Fitting a nanobody to 7-methyl-GTP pyrophosphatase

How does a protein grip a surface where acidic and basic side chains sit beside greasy patches and exposed backbone? Each polar group it buries gives up water and needs a new partner. That is the problem this site on Escherichia coli 7-methyl-GTP pyrophosphatase poses for a nanobody. The structures here, and whether each change helps, harms or preserves binding, are computed rather than measured.

The target: MPKLILASTSPWRRALLEKLQISFECAAPEVDETPRSDESPRQLVLRLAQEKAQSLASRYPDHLIIGSDQVCVLDGEITGKPLTEENARLQLRKASGNIVTFYTGLALFNSANGHLQTEVEPFDVHFRHLSEAEIDNYVRKEHPLHCAGSFKSEGFGITLFERLEGRDPNTLVGLPLIALCQMLRREGKNPLMG

The starting binder: EVQLVESGGRLVRTGGSLRLSCAASGLTFSSTSMSWFRQAPGKEREVVADINKDGTETWHADFVKGRFTISRDNAKNTVYLQMNSLKPEDTAVYYCARMYPYTTDDFDHWGQGTQVTVSS

A model of the two together, with the target as the first chain:
């Protein structure tokens, strides 16, 4: 049974993978995250997930390597981190009464034989209509300047939503666990049997 | 293995200056955006400054604006934080981290930190 590597040292992604109760190690991947000019959001996260997993292949032979990445998209455009309170308010005004979609790429690479599985999973965040006062107060309380889309779904951001729509709530946080379990079973690594 | 190693933290007096360095290895540094964070005792980590992969765009938090400057030398795989007009409230452990401006990721790579102490 090949050993499992998460191509991330993020404590959030590590905590998500720990839910599967299987042994794994974490390692820092190598990737250029800059979007390419003709690359859709789906193509971007697919590429980043795959490149993260494959960047570790030479260092970790005979492993199953997990790569993942995610973008926030509004009105067809990648909505990155706002970095200022003014930009955060602008992003939240644009999101108000709208649907913000997160696209999460997932890759499982078997470095022993070169098998690659990939998937891109959407997750829709339906915002309620927000007043200017609500936006101002949210930005002050949460200070979401390093959160793509200007909110934290795991935190106070729940007060901004009308509903959440997706296959797997873990996908919104950053790792599609239902999809990953399917990929792992195809490689003979069923968490229920380990 | 990707490693980020901070250095240059030490004890300095109020009003003094200090330059922090973060040496990166095991990654393609010229394709990576970088951030400085700090964590004071009993507080959460807070972002101090960001720089994009080629150094053409930077951002600084309001509490350090005009006093701190982030920069990078891609030939040396190093990001810097020039800290001027230091105040006691700047006392913290300073961390460098790989920043992902286009994605939702919260930094896949962190350094071990370097202690800065600003005395009266």
């Amino acid at each position: 049974m090949p050993k499992l590597i998460l191509a991330s040292t993020s404590p959030w992604r590590r905590a998500l993978l720990e839910k599967l109760q299987i042994s794994f190690e974490c390692a820092a991947p190598e990737v250029d995250e800059t979007p390419r000019s003709d690359e859709s959001p789906r193509q971007l996260v697919l590429r980043l997930a795959q490149e993260k997993a494959q960047s570790l292949a030479s260092r970790y032979p005979d492993h199953l390597i997990i790569g993942s990445d995610q973008v926030c998209v509004l009105d067809g455009e990648i909505t990155g981190k706002p970095l200022t309170e003014e930009n955060a308010r602008l992003q939240l005004r644009k999101a108000s009464g709208n649907i913000v979609t997160f696209y999460t790429g997932l890759a499982l690479f078997n470095s022993a034989n070169g098998h690659l599985q990939t998937e891109v999973e959407p997750f829709d965040v339906h915002f309620r209509h927000l007043s200017e006062a609500e936006i101002d107060n949210y930005v002050r309380k949460e200070h979401p300047l390093h959160c793509a889309g200007s909110f934290k779904s795991e935190g106070f951001g729940i007060t901004l939503f009308e509903r959440l729509e997706g296959r797997d709530p873990n996908t919104l946080v950053g790792l599609p666990l239902i999809a990953l379990c399917q990929m792992l079973r195809r490689e003979g690594k069923n968490p229920l049997m380990g | 293995e990707v490693q980020l190693v901070e250095s240059g933290g030490r004890l300095v007096r109020t009003g003094g200056s200090l330059r922090l360095s973060c040496a990166a290895s095991g990654l393609t540094f010229s394709s990576t955006s970088m951030s400085w964070f700090r964590q004071a005792p009993g507080k959460e980590r807070e972002v101090v400054a960001d720089i994009n992969k080629d150094g053409t765009e930077t951002w600084h938090a309001d509490f350090v604006k005009g006093r701190f400057t982030i920069s990078r030398d891609n030939a040396k795989n190093t990001v810097y934080l020039q800290m001027n007009s230091l105040k006691p409230e700047d006392t913290a452990v300073y961390y460098c981290a790989r920043m992902y401006p286009y994605t939702t990721d919260d930094f896949d790579h962190w350094g071990q930190g370097t202690q800065v102490t600003v005395s009266s």

Numbering runs sequentially along each chain, without an antibody scheme. At the start, the binder's third binding loop, CDR3, makes most of the contacts, while CDR2 and the framework meet target His146. Each variant is built on and compared with the best design so far, called the parent.

1. Q: Does proline in place of Glu57 bring about stronger binding than the starting design's? A: Yes, stronger binding is predicted, and this becomes the parent. Neither residue at this CDR2 position holds a steady target contact, but binder Tyr102 and Thr103 gain backbone hydrogen bonds to target Glu33. Proline restricts the backbone, so it may act indirectly through loop shape.

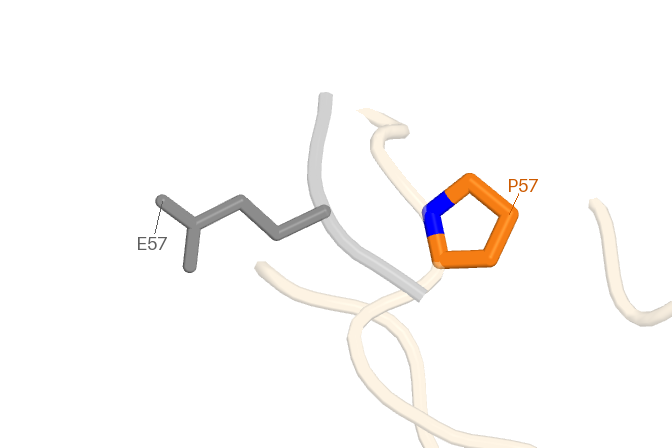
Proline in place of Glu57, with the old binder laid onto the new pose, the old side chain gray and the new orange; target residues, blue in close-ups, are too distant to draw. Here and below, any dashes link polar atoms that lie close in one sampled model; a bond that most other predictions lack is treated as absent in the text.

2. Q: Would threonine in place of Tyr102 count as affinity maturation? A: No, predicted affinity stays flat, and the parent stands. The smaller CDR3 residue gives up target Thr34 but still rests against Glu33 and Pro35, suggesting that the aromatic ring is dispensable.

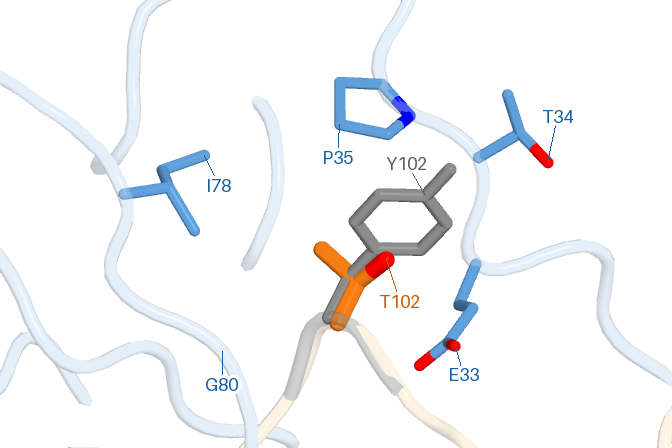
Threonine in place of Tyr102, beside target Glu33, Thr34 and Pro35.

3. Q: Does asparagine in place of Tyr102 undermine what the parent does well? A: Yes, it undermines predicted binding, so tyrosine stays. Asparagine also lets go of target Thr34. It adds a hydrogen bond to target Glu33, while binder Thr103 loses one to that residue and Thr104 loses one to target Gln70. Since threonine is tolerated, disturbed hydrogen bonding is a likelier cause than the missing ring.

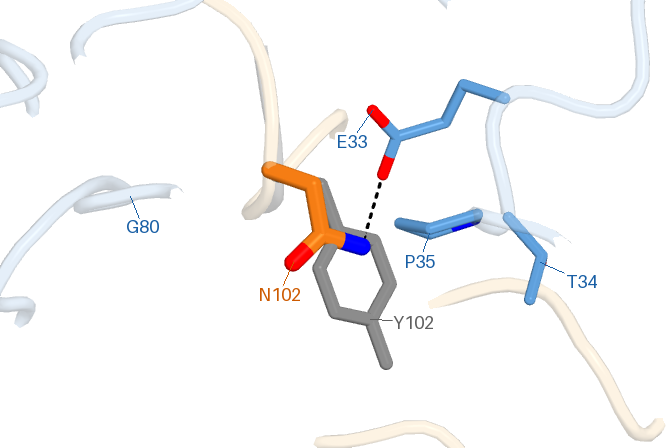
Asparagine in place of Tyr102, beside target Glu33, Thr34 and Pro35.

4. Q: Compared with the parent, does glutamine in place of Asp106 improve binding? A: No, computed binding is on a par, and aspartate remains. Both CDR3 side chains lie against target Trp12 and hydrogen-bond to it, so that contact does not appear to need a negative charge.

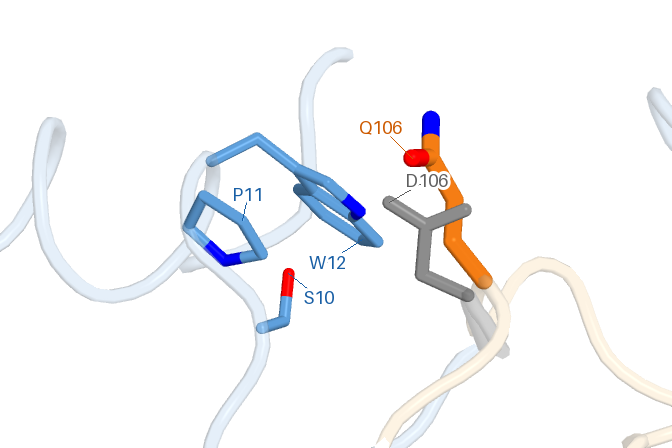
Glutamine in place of Asp106, near target Ser10, Pro11 and Trp12.

5. Q: Does methionine in place of Asp106 make binding stronger? A: No, modelled binding matches the parent, which is retained. Methionine trades the hydrogen bond to target Trp12 for a backbone bond to Ser10, and spreads across Trp12, Arg13, Leu16 and Val173. Meanwhile, binder Tyr102 loses contacts with target Glu33 and Thr34, which may cancel any gain.

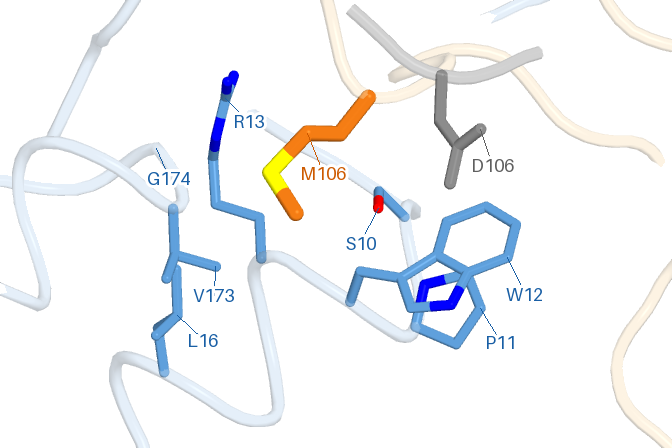
Methionine in place of Asp106, among target Trp12, Arg13, Leu16 and Val173.

6. Q: Would phenylalanine in place of Met99, together with glutamate in place of Asp106, mature affinity? A: Yes, predicted affinity rises slightly, and both CDR3 replacements carry forward. Where methionine touched target Leu83, phenylalanine meets Lys81 and His146, whose long carbon chain and flat ring can suit an aromatic neighbour. Glutamate keeps aspartate's contacts with target Trp12. Neither replacement is tested alone, so the credit belongs to the pair.

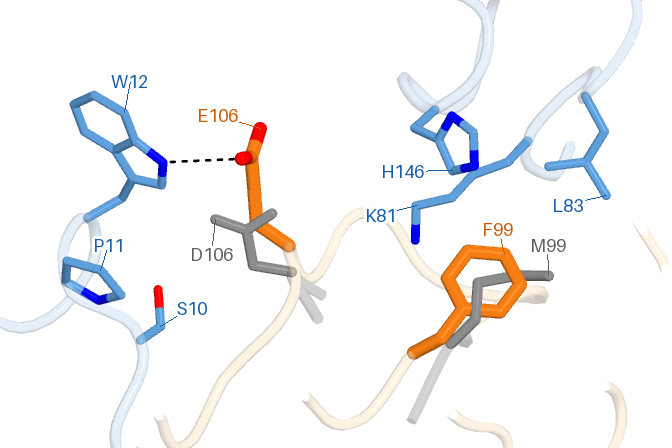
Phenylalanine in place of Met99 and glutamate in place of Asp106, with target Trp12, Lys81, Leu83 and His146.

7. Q: Does proline in place of Tyr100 undercut the parent's hold? A: Yes, the predicted hold weakens, and tyrosine stays. Proline preserves this CDR3 position's packing against target Glu33 and its backbone bond to Lys81. Elsewhere, some contacts form while hydrogen bonds to target Thr34 and Leu83 disappear, so a stiffer loop or the missing aromatic ring may shift how the binder sits.

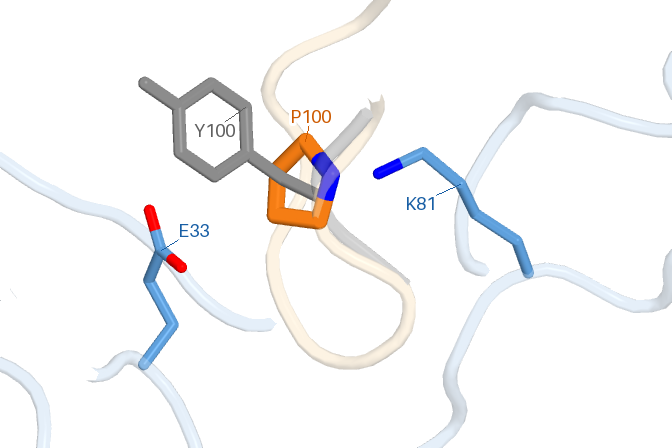
Proline in place of Tyr100, with target Glu33 and Lys81.

8. Q: Is binding improved with tyrosine in place of Thr32? A: No, computed binding declines, and the parent stands. Threonine in CDR1 has no lasting target contact, whereas tyrosine hydrogen-bonds to target Glu30 and the backbone of Val31. Contacts lost elsewhere, with target Ala28, Thr34 and His146, may outweigh the gains.

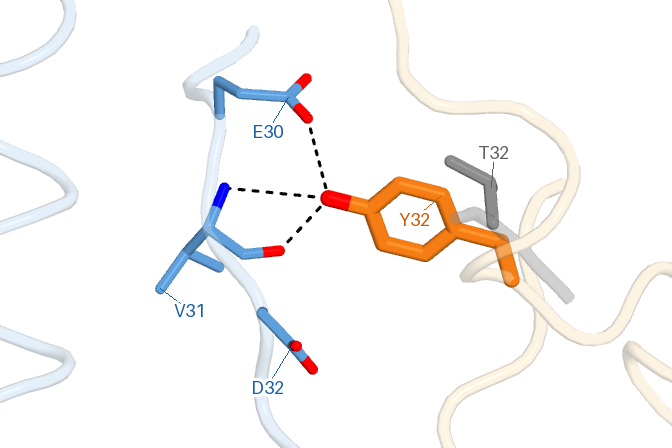
Tyrosine in place of Thr32, beside target Glu30, Val31 and Asp32.

9. Q: Do methionine in place of Arg98 and glutamine in place of Asp105 bring about stronger binding? A: No, binding is predicted to weaken, and neither CDR3 replacement is kept. Methionine drops arginine's hydrogen bond to the backbone of target Pro29. Glutamine still reaches target Arg13 and Lys52, but cannot form aspartate's salt bridges with them. Losing those charge pairs is a plausible cause, though the two replacements are not separated.

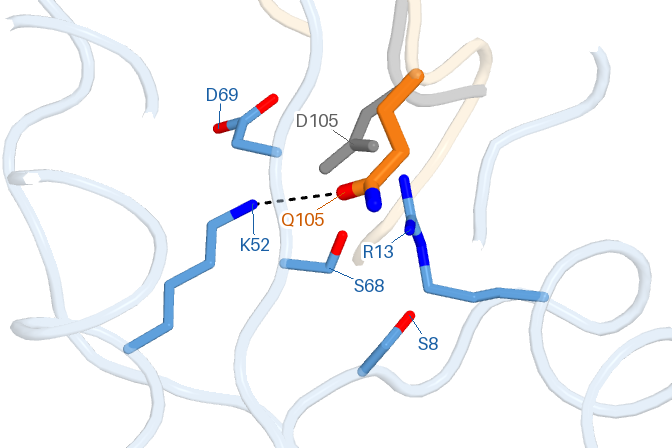
Glutamine in place of Asp105, with target Arg13, Lys52 and Asp69.

10. Q: Would leucine in place of Thr58 be an affinity-maturing change? A: Yes, it matures predicted affinity and gives the new parent. Both CDR2 residues only graze target Leu83. Elsewhere, binder Glu1 gains contact with target Arg59, and binder Asp62 no longer sits near the like charge of target Glu85. Reduced repulsion may help, but the local contacts do not explain the gain.

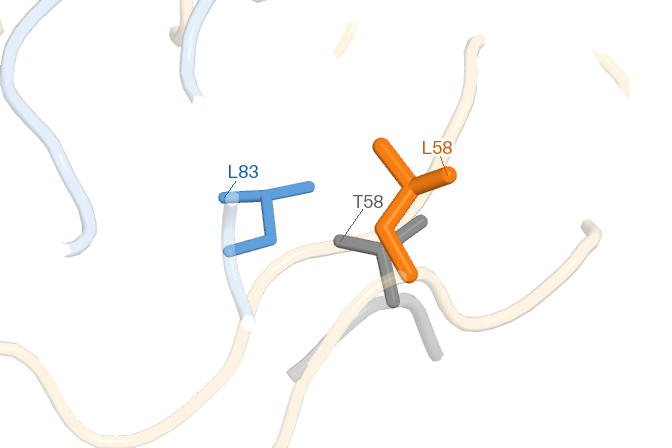
Leucine in place of Thr58, near target Leu83.

11. Q: Do serine in place of Thr103 and aspartate in place of Glu106 undermine the parent's binding? A: No, the variant is predicted to keep pace, and the parent is unchanged. Serine preserves the hydrogen bonds to target Glu33 and Lys81 but, lacking a methyl group, loses the packing against Glu33, Asp69 and Val71. The shorter aspartate only brushes target Trp12. New contacts with target Thr9, Leu83 and Leu145 may compensate.

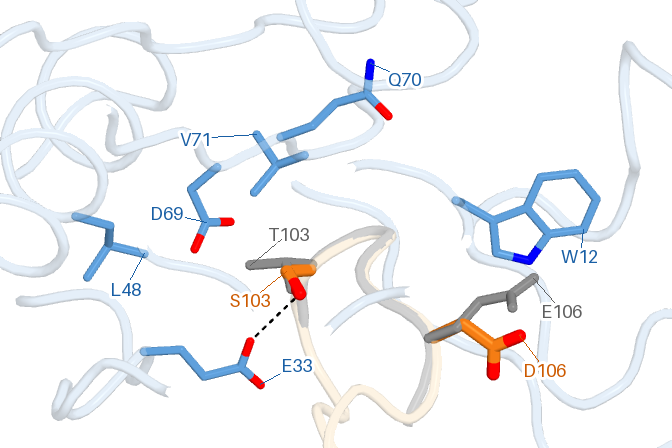
Serine in place of Thr103 and aspartate in place of Glu106, with target Trp12, Glu33, Asp69 and Val71.

12. Q: With Leu58 now in the parent, does proline in place of Tyr100 improve binding? A: No, predicted binding declines sharply, so tyrosine remains. The backbone bond to target Lys81 survives, but this position's packing against Glu33 goes, along with contacts elsewhere to target Ala28, Asp32 and Arg59. Both proline variants suggest that the loop needs tyrosine's bulk or its freer backbone.

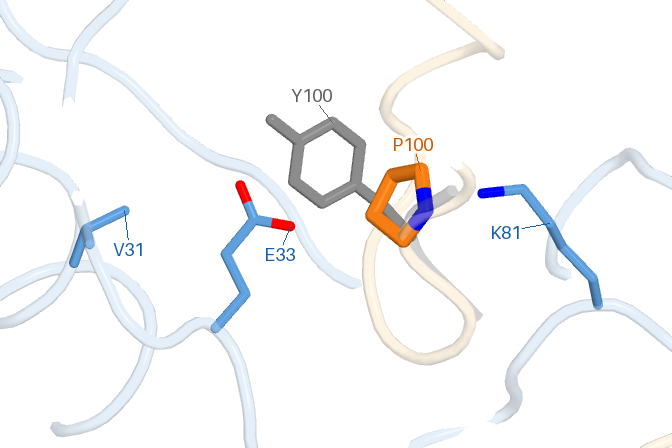
Proline in place of Tyr100, near target Val31, Glu33 and Lys81.

13. Q: Does tyrosine in place of Arg98 produce stronger binding? A: No, modelled binding matches the parent, which keeps arginine. Tyrosine loses the hydrogen bond to target Pro29 and finds no steady partner. That bond therefore looks expendable, which hints that binder Asp105 is the costlier loss in variant 9.

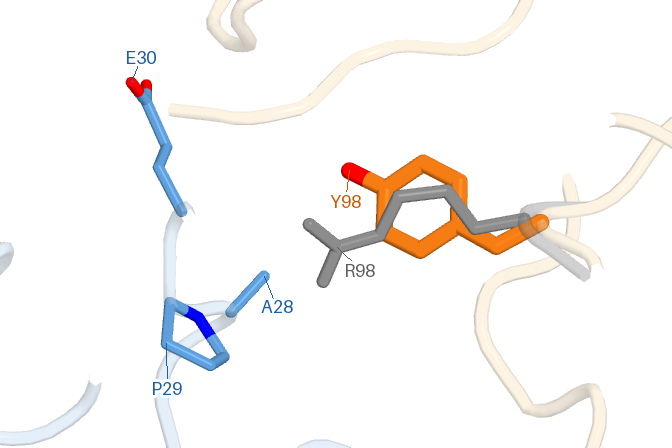
Tyrosine in place of Arg98, near target Ala28, Pro29 and Glu30.

14. Q: Would tyrosine in place of Thr32 mature the present parent's affinity? A: No, computed affinity stays flat, and threonine stays. Unlike threonine, tyrosine leans on target Glu30 and hydrogen-bonds to the backbone of Pro29 and Val31, but binder His109 loses target Thr9 and Ala28. The same replacement hurts in variant 8, so its cost seems to depend on the parent.

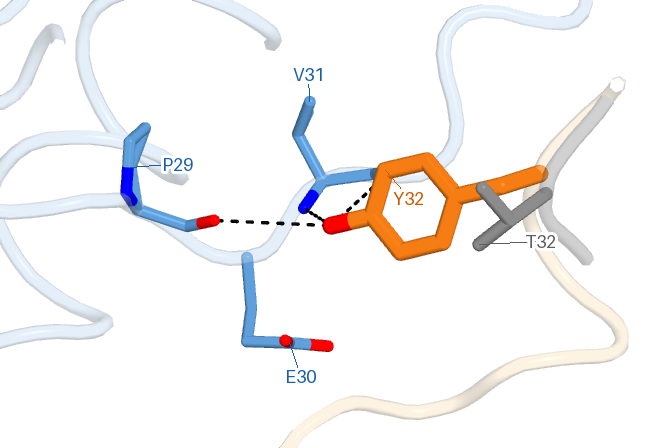
Tyrosine in place of Thr32, beside target Pro29, Glu30 and Val31.

15. Q: Does valine in place of Trp59 undermine what the parent does well? A: No, it keeps pace in the prediction, though it is not adopted. Valine retains this CDR2 position's packing against target Leu83, while losing the hydrogen bond to that residue's backbone and the contact with His146. Binder Asp50, Leu58 and Phe99 add packing on this patch, perhaps making up the difference.

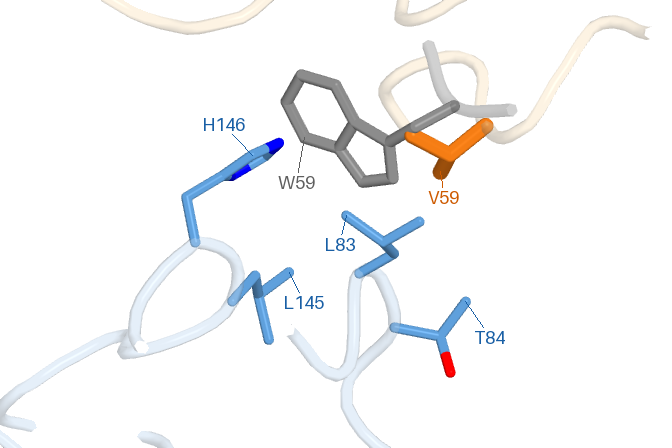
Valine in place of Trp59, with target Leu83, Thr84, Leu145 and His146.

The best design overall is variant 10, carrying Pro57, Leu58, Phe99 and Glu106. It is predicted to bind far better than the start, with moderate confidence in the modelled interface.

Its sequence: EVQLVESGGRLVRTGGSLRLSCAASGLTFSSTSMSWFRQAPGKEREVVADINKDGTPLWHADFVKGRFTISRDNAKNTVYLQMNSLKPEDTAVYYCARFYPYTTDEFDHWGQGTQVTVSS

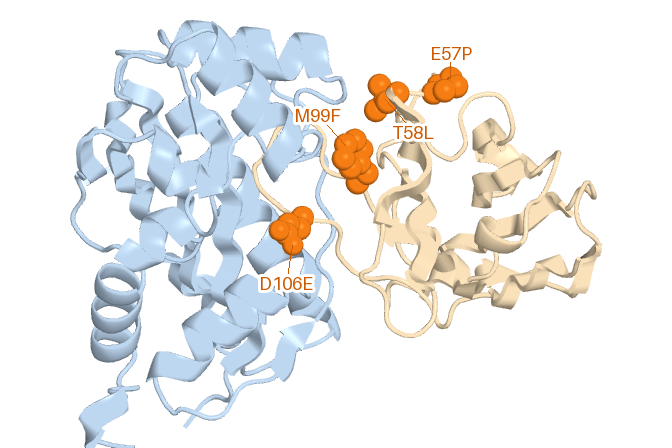
The final complex, with the target pale blue, the binder pale orange and side chains that differ from the start as orange spheres.

So what does this target want? The predictions favor an interface carried by binder residues 99 to 106, with backbone hydrogen bonds to target Glu33, Gln70 and Lys81, and Thr104 nestled against target Val71 and Phe102. They favor keeping binder Tyr100 and probably an acid at 105 to pair with target Arg13 and Lys52. Phe99 with Glu106 helps slightly, although position 106 accepts acidic, neutral polar or greasy side chains beside target Trp12. Tyrosine or threonine serves at binder position 102.

In CDR2, the predictions favor Pro57 and Leu58 despite their scant direct contact, and accept tryptophan or valine at 59 against target Leu83. They argue against proline at binder position 100, asparagine at 102, and methionine at 98 combined with glutamine at 105. Tyrosine at 32 is neutral at best, even though it adds hydrogen bonds.